Side-chain preferences of a nanobody designed against an HGH1 homolog

The target is the protein HGH1 homolog of the fly Rhagoletis pomonella, and the sequence used here may represent only one domain of it. The site lies toward the N-terminal end of that sequence and comprises helical segments and an intervening loop.

The target sequence is: MANAETSEDAHTATIKELITFMHPTQRLDLKAVALTHVLSLTGSEEGKKAILTLDDVLVALFNLTNDDNHTVAKDAILSLINLSAEGEGAIRVYETAKSLIPVRRYFYIFA

The starting binder, a nanobody (VHH) of 122 residues, is: QVQLVESGGGLVQAGASLRLSCAASGSISTDGPSLLGWYRQAPGKQRELVAAIFSASGRTNYADSVKGRFTISRDRAKNMVYLQMNSLKPEDTAVYYCNFNAFGGSEEYESWGQGTQVTVSS

The predicted pose of the binder on its target:
């Protein structure tokens, strides 16, 4: 059996490949396929840990929550829910969400 | 630029097997992520994804209609992608296309083959 460190490294390489296909302007079938695999990875502790070490994945998931395709948006939301199920994940997801709010939008909300 | 050539199509009876091959030629940048896929288009229908394989991880994805019957695989040394099609049904009749996508941010390298006909008779 592969040890935990070896499994995390394998997941990291996989995740870096999947991110390439997760841009919001990506062809629907490609981002849907990539997102299916990301969602699957959020179902294991090793997969979640690997995702949480990569800021780019969390940003990609947040961007896809607003996707025009409802299935893509739903799978992105489900992935984030799974990632925030524990305290460390919740903090990282919250910090990422906060970093994506632009200063101009913040001003309009309170003006 | 990558050129893709499919082969292995034909006319078979239901229940038979076929193996499709896709030969890639030309200068391929394999340093970045790429996705190889098989699509099919039946008469009067839209082209649909059948199977895909991510080049680095080897992860695969299949249409629900072919799960358990079709297997995508890759021979990196020969620049070949295969689709093993078992337990063929008349509903699998279509032109099958190989597709290659390689990405680097906003830059895309996408190629399609010319297609190979698969016909499954009852």
């Amino acid at each position: 059996m592969a040890n935990a460190e070896t499994s995390e490294d394998a997941h990291t390489a996989t995740i870096k490949e999947l991110i390439t296909f997760m841009h919001p302007t990506q062809r629907l079938d490609l981002k849907a396929v990539a997102l299916t695999h990301v969602l699957s990875l959020t179902g294991s502790e090793e997969g979640k840990k690997a995702i949480l070490t990569l800021d780019d994945v969390l940003v990609a998931l947040f961007n896809l929550t607003n996707d025009d395709n409802h299935t893509v948006a739903k799978d992105a939301i489900l992935s984030l829910i799974n990632l925030s199920a524990e305290g460390e994940g919740a903090i990282r997801v919250y910090e990422t969400a906060k970093s994506l709010i632009p200063v101009r939008r913040y001003f309009y909300i309170f003006a | 630029q990558v050129q893709l050539v499919e082969s292995g199509g034909g006319l078979v009876q239901a229940g038979a097997s076929l193996r499709l091959s896709c030969a890639a030629s030309g200068s391929i940048s394999t340093d970045g992520p790429s996705l190889l896929g098989w699509y099919r288009q039946a008469p009067g229908k839209q082209r649909e994804l059948v199977a895909a394989i991510f080049s680095a991880s080897g992860r695969t994805n299949y249409a629900d209609s072919v799960k358990g019957r079709f297997t995508i695989s890759r021979d990196r040394a020969k620049n070949m992608v295969y689709l093993q099609m078992n337990s063929l049904k008349p509903e699998d009749t279509a032109v099958y296309y190989c597709n290659f996508n390689a990405f680097g941010g906003s830059e895309e390298y996408e190629s399609w083959g010319q297609g190979t006909q698969v016909t499954v008779s009852s």

Residues are numbered sequentially along each chain, rather than by an antibody convention. All structures are computed, and the effect of each substitution is inferred from those predictions, not measured. Each variant is built on the current lead, the best design so far, and compared with it.

The starting design cannot be placed reliably on the target, so its residues have no dependable contacts. The first variant combines R59N and N61I in the binder's second complementarity-determining region (CDR2). Together they are predicted to diminish binding. The pair removes a positive charge and adds a hydrophobic side chain, but the pose stays uncertain and neither change can be singled out.

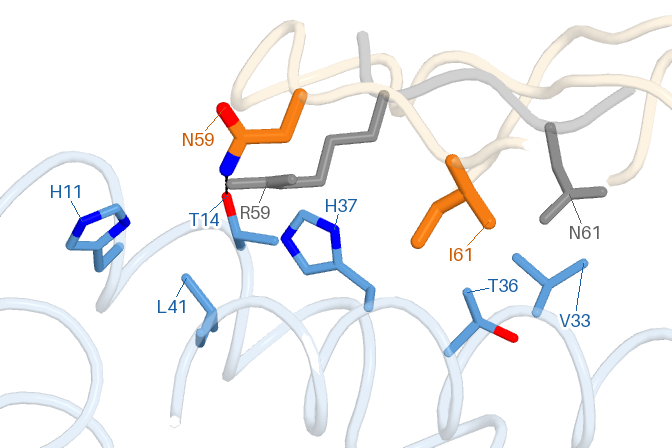
R59N and N61I near target Thr14, Val33, Thr36 and His37, with old side chains in gray, new ones in orange and target residues in blue. The close-ups each come from a single predicted structure, whose polar contacts are dashed; the text goes by what most predictions agree on, which may be fewer bonds.

N61Q keeps the amide of the binder's Asn61 and lengthens the side chain by one carbon. This is computed to be unfavorable. No trustworthy pose emerges to explain why.

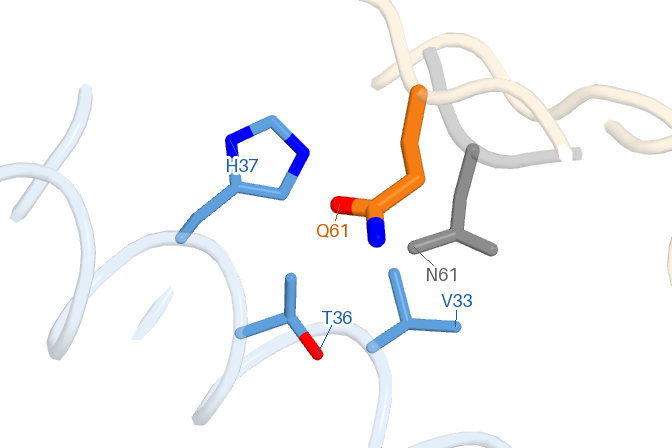
N61Q with target Val33, Thr36 and His37.

N61E puts a longer, negatively charged side chain at the same position. The result is a predicted loss, and the binder's placement is again unresolved.

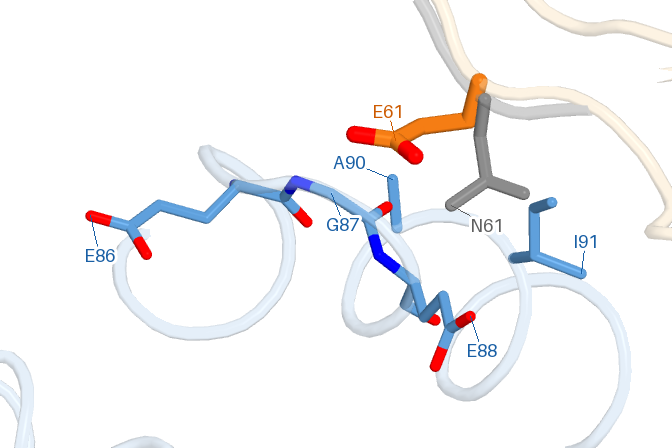
N61E with target Glu86, Gly87, Glu88, Ala90 and Ile91, the old binder being laid onto the new pose.

N61D introduces the same charge while preserving the size of asparagine. It too is predicted to diminish binding, without settling the pose. The results hint that a short, neutral amide suits this position, and Asn61 stays.

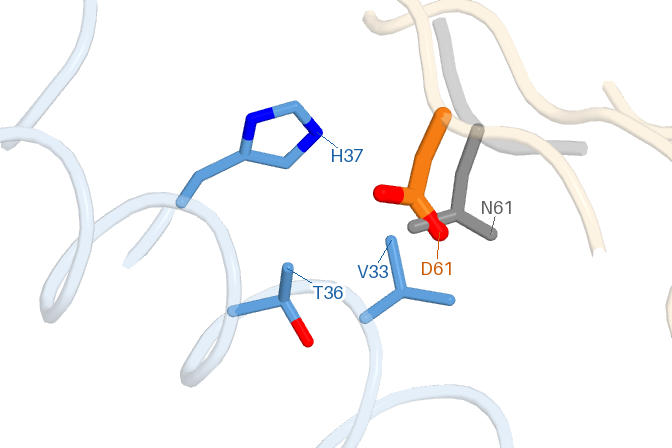
N61D with target Val33, Thr36 and His37.

F54I replaces an aromatic ring in CDR2, whose partners are as yet undefined, with a smaller branched side chain. A predicted loss follows. Hydrophobic character alone may be insufficient here, although the model is too uncertain to show what is missing.

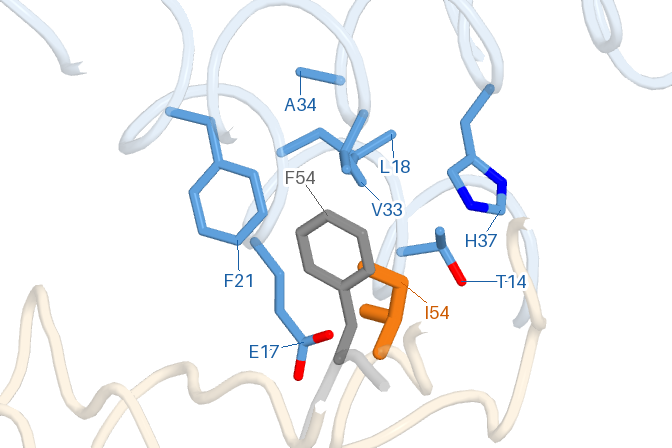
F54I with target Glu17, Leu18, Phe21, Val33, Ala34 and His37.

R59T exchanges the binder's long, charged Arg59 for a short polar residue. The exchange is computed to be unfavorable, and there are no reliable contacts from which to draw a reason.

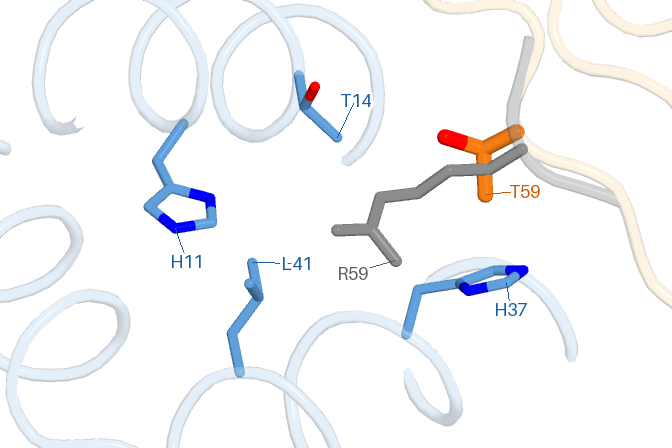
R59T with target His11, Thr14, His37 and Leu41.

In CDR1, S34W puts a bulky indole in place of a small hydroxyl side chain. Binding is predicted to diminish. The pose remains indeterminate, and the starting design is still the current lead.

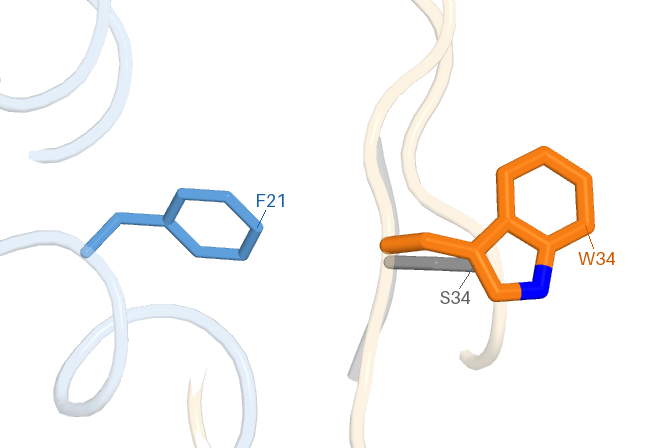
S34W with target Phe21.

F103R turns an aromatic residue of CDR3, likewise without known partners, into a flexible cation. This is predicted to boost binding, and the variant becomes the current lead. The complex now has an interpretable pose, in which Arg103 only grazes the target's Thr20. So light a contact hardly explains the result; the substitution may act through the conformation of the loop.

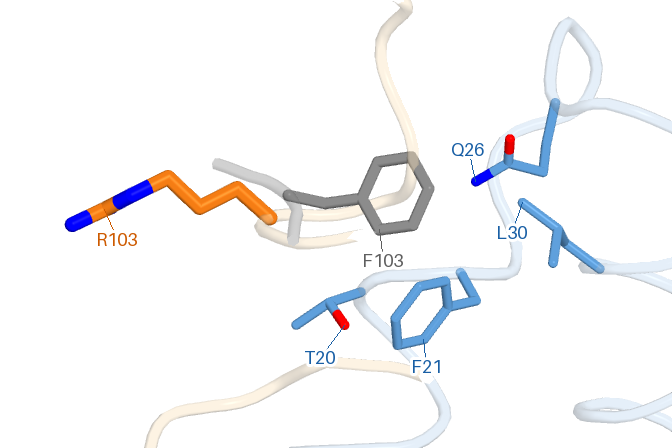
F103R with target Thr20, Phe21, Gln26 and Leu30.

G32R adds a side chain to a CDR1 glycine that makes marginal contact with the target's Glu17. Predicted binding is essentially unchanged, and the substitution is not kept. Arg32 finds no lasting partner, even with that acidic residue in the vicinity. Elsewhere, the binder's Arg103 settles against Thr20, while its Gly104 loses a backbone hydrogen bond to the target's Gln26.

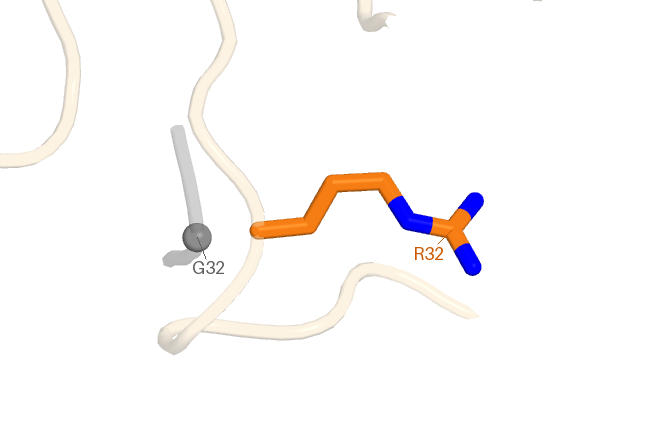
G32R, with no target residue close enough to be drawn.

G104R alters that CDR3 glycine, whose backbone in the current lead is hydrogen-bonded to the target's Gln26 and to the backbone of Thr20. The outcome is a predicted gain, and Arg104 is carried forward. Both hydrogen bonds disappear and the arginine makes no persistent contact, but the neighboring Arg103 now rests against the target's His23. Replacing a flexible glycine may favor a loop shape that fits this surface better.

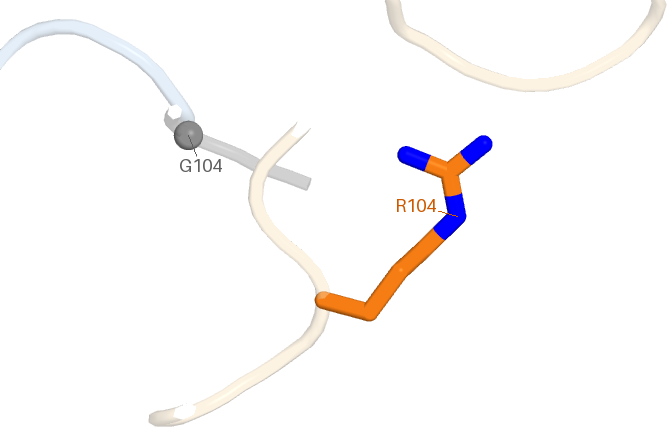
G104R, with the old binder laid onto the new pose and no target residue close enough to be drawn.

The next variant pairs N61I with N99L. The binder's Asn61 lies against the target's Val33, and Asn99, in CDR3, just reaches Arg27. The combination is computed to be unfavorable and is discarded. Ile61 still meets Val33, but Leu99 has no stable contact, and the backbone of the binder's Thr60 loses its hydrogen bond to the target's His37. New binder contacts, from Leu35 to Leu30, Asn101 to Gln26 and Arg103 to Thr25, do not compensate. Removing polar groups may be costly here, though the two substitutions cannot be separated.

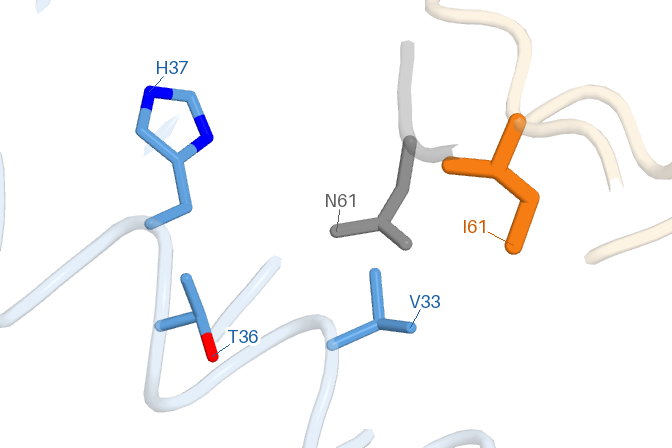
N61I with target Val33, Thr36 and His37.

F54Y adds a hydroxyl to the binder's Phe54, which in the current lead is surrounded by the target's Glu17, Leu18, Phe21, Val33, Ala34 and His37. The result is a large predicted loss. Tyr54 retains most of those neighbors, but a hydrogen bond to the backbone of Ala34 replaces the packing against that residue. This largely hydrophobic pocket probably has little room for a hydroxyl, and one bond may not repay the cost of burying it. Taken with F54I, this suggests a need for a full-sized, nonpolar ring, and Phe54 is retained.

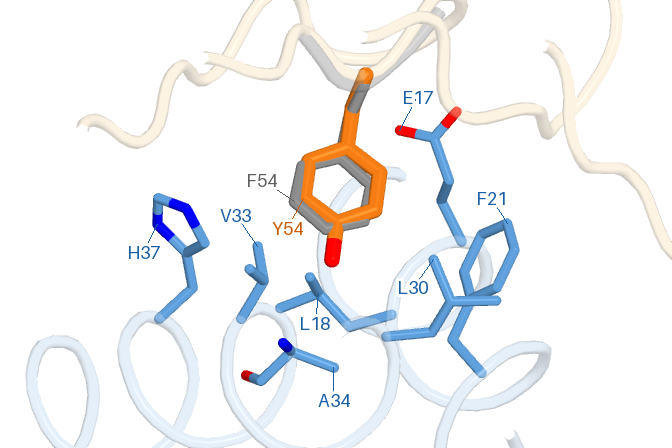
F54Y with target Glu17, Leu18, Phe21, Leu30, Val33, Ala34 and His37.

A56S modifies a CDR2 alanine that sits against the target's Glu17 and hydrogen-bonds to it through its backbone. The substitution is computed to be neutral and is not adopted. Ser56 preserves both interactions and adds a side-chain hydrogen bond to Glu17. In the binder's CDR1, Pro33 and Leu35 gain contact with Thr20 and Leu30, respectively, while Ser34 loses its backbone bond to Glu17. The glutamate may simply have traded one partner for another.

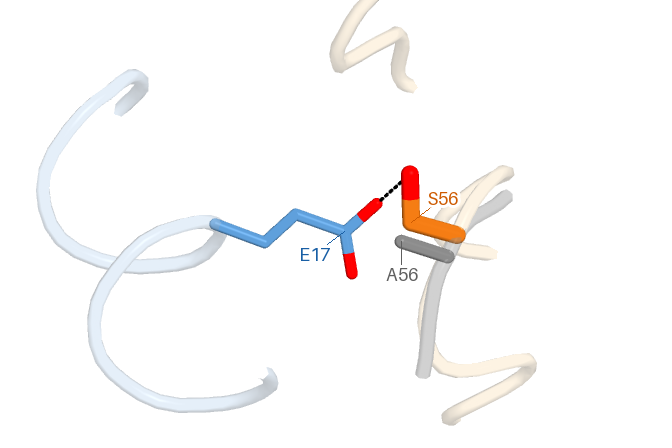
A56S with target Glu17.

S34A removes the hydroxyl from the binder's Ser34, whose backbone bonds to the target's Glu17. Predicted binding holds about level, so the current lead stands. Ala34 makes the same bond, and the binder's Leu35 comes against Leu30. The hydroxyl therefore seems dispensable, although the earlier tryptophan variant cautions against bulk.

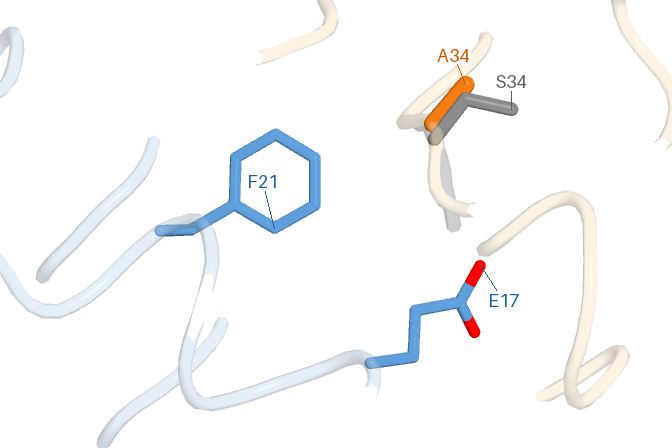
S34A with target Glu17 and Phe21.

E110D shortens an acidic CDR3 residue that forms a salt bridge with the target's Arg27. The change is predicted to boost binding and enters the current lead. Asp110 maintains the bridge, perhaps holding it with less side-chain freedom. The binder's Pro33 meets Thr20, its Leu35 meets Leu30 and its Asn101 bonds to Gln26, while Ser34 releases Glu17. Each of these shifts also occurs in variants without a predicted gain, so none is a sufficient explanation.

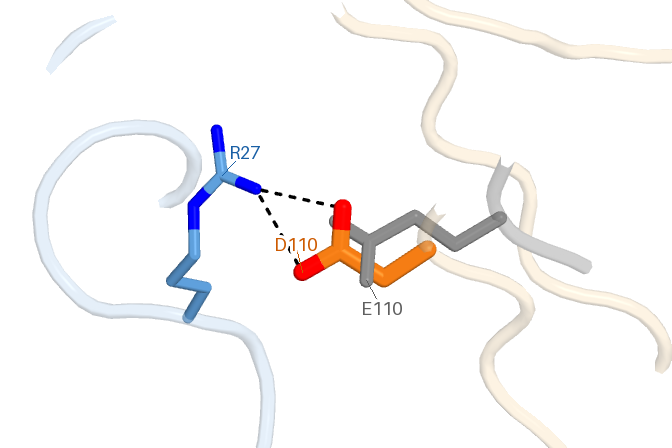
E110D with target Arg27.

A56K and R59L are introduced together in CDR2. The binder's Ala56 has its packing and backbone bond with the target's Glu17, while Arg59 lies against Thr14 and His37 and hydrogen-bonds to the latter. The pair is computed to be favorable, and both are carried forward. Lys56 keeps the interactions of alanine and brings positive charge near Glu17, though no salt bridge appears. Leu59 gives up the hydrogen bond but extends its packing to the target's Leu18, and the binder's Asn61 now touches and bonds to His37. A nonpolar side chain may suit this helical face better than the short polar ones tried at position 59, but the credit cannot be divided between the substitutions.

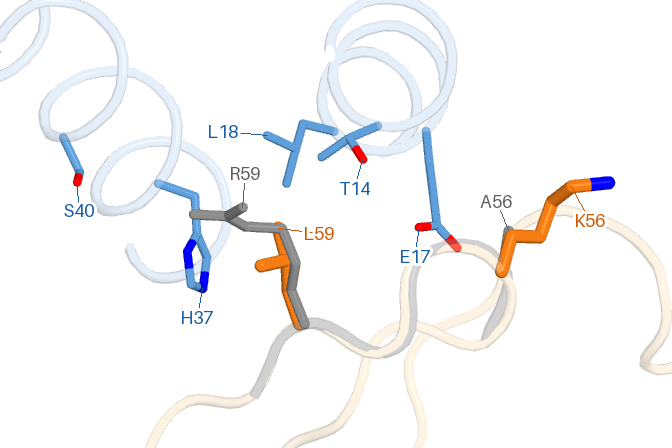
R59L and A56K with target Thr14, Glu17, Leu18, His37 and Ser40.

S55M is combined with R104K. The binder's Ser55 makes a backbone hydrogen bond to the target's Glu17, whereas Arg104 has no regular partner. There is no appreciable change in predicted binding, and neither is kept. Met55 loses the bond and only brushes Glu17, and Lys104 remains as detached as the arginine. The other contacts around Glu17 may make a single bond expendable.

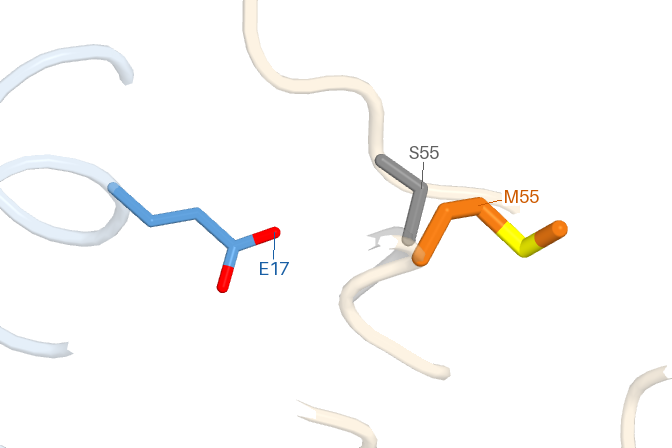
S55M with target Glu17.

The best design overall carries A56K, R59L, F103R, G104R and E110D. It is predicted to bind far better than the starting design, and its modelled interface is well defined.

Its sequence is: QVQLVESGGGLVQAGASLRLSCAASGSISTDGPSLLGWYRQAPGKQRELVAAIFSKSGLTNYADSVKGRFTISRDRAKNMVYLQMNSLKPEDTAVYYCNFNARRGSEEYDSWGQGTQVTVSS

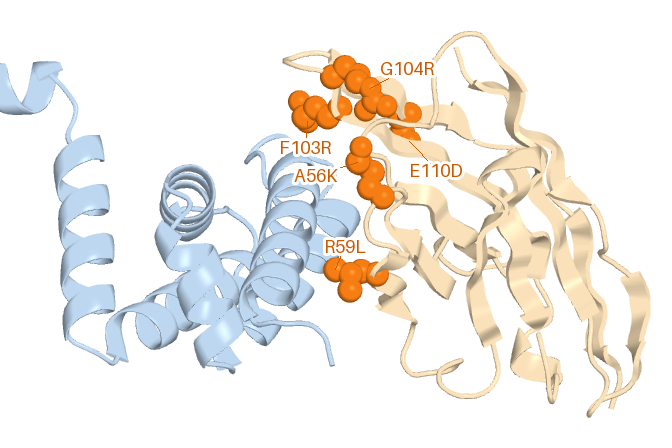
The final complex, with the target in pale blue, the binder in pale orange and side chains that differ from the start as orange spheres.

On this target, the predictions favor a hydrophobic center with polar contacts around it. The binder's Phe54 occupies the pocket lined by the target's Leu18, Phe21, Val33, Ala34 and His37, flanked by Leu35 against Phe21 and Leu30, and by Leu59 against Thr14, Leu18 and His37. The target's Glu17 is held by the backbone of binder residues 55 to 57 and the hydroxyl of Ser57. His37 bonds to the backbone of the binder's Thr60 and to Asn61, where the short neutral amide is preferred.

The target's Arg27 anchors a polar patch, forming a salt bridge with the binder's Asp110, which is favored over glutamate. It also bonds to Asn99 and framework Tyr39 and lies against framework Trp112, while Tyr39 additionally engages the target's Asp29. At binder positions 103 and 104, arginine is favored over the original residues, probably for largely indirect reasons. The predictions argue against tyrosine or isoleucine at binder position 54, threonine at 59, acidic or longer polar residues at 61, tryptophan at 34, and making positions 61 and 99 hydrophobic together. An extra hydrogen bond is not in itself enough to yield a predicted gain.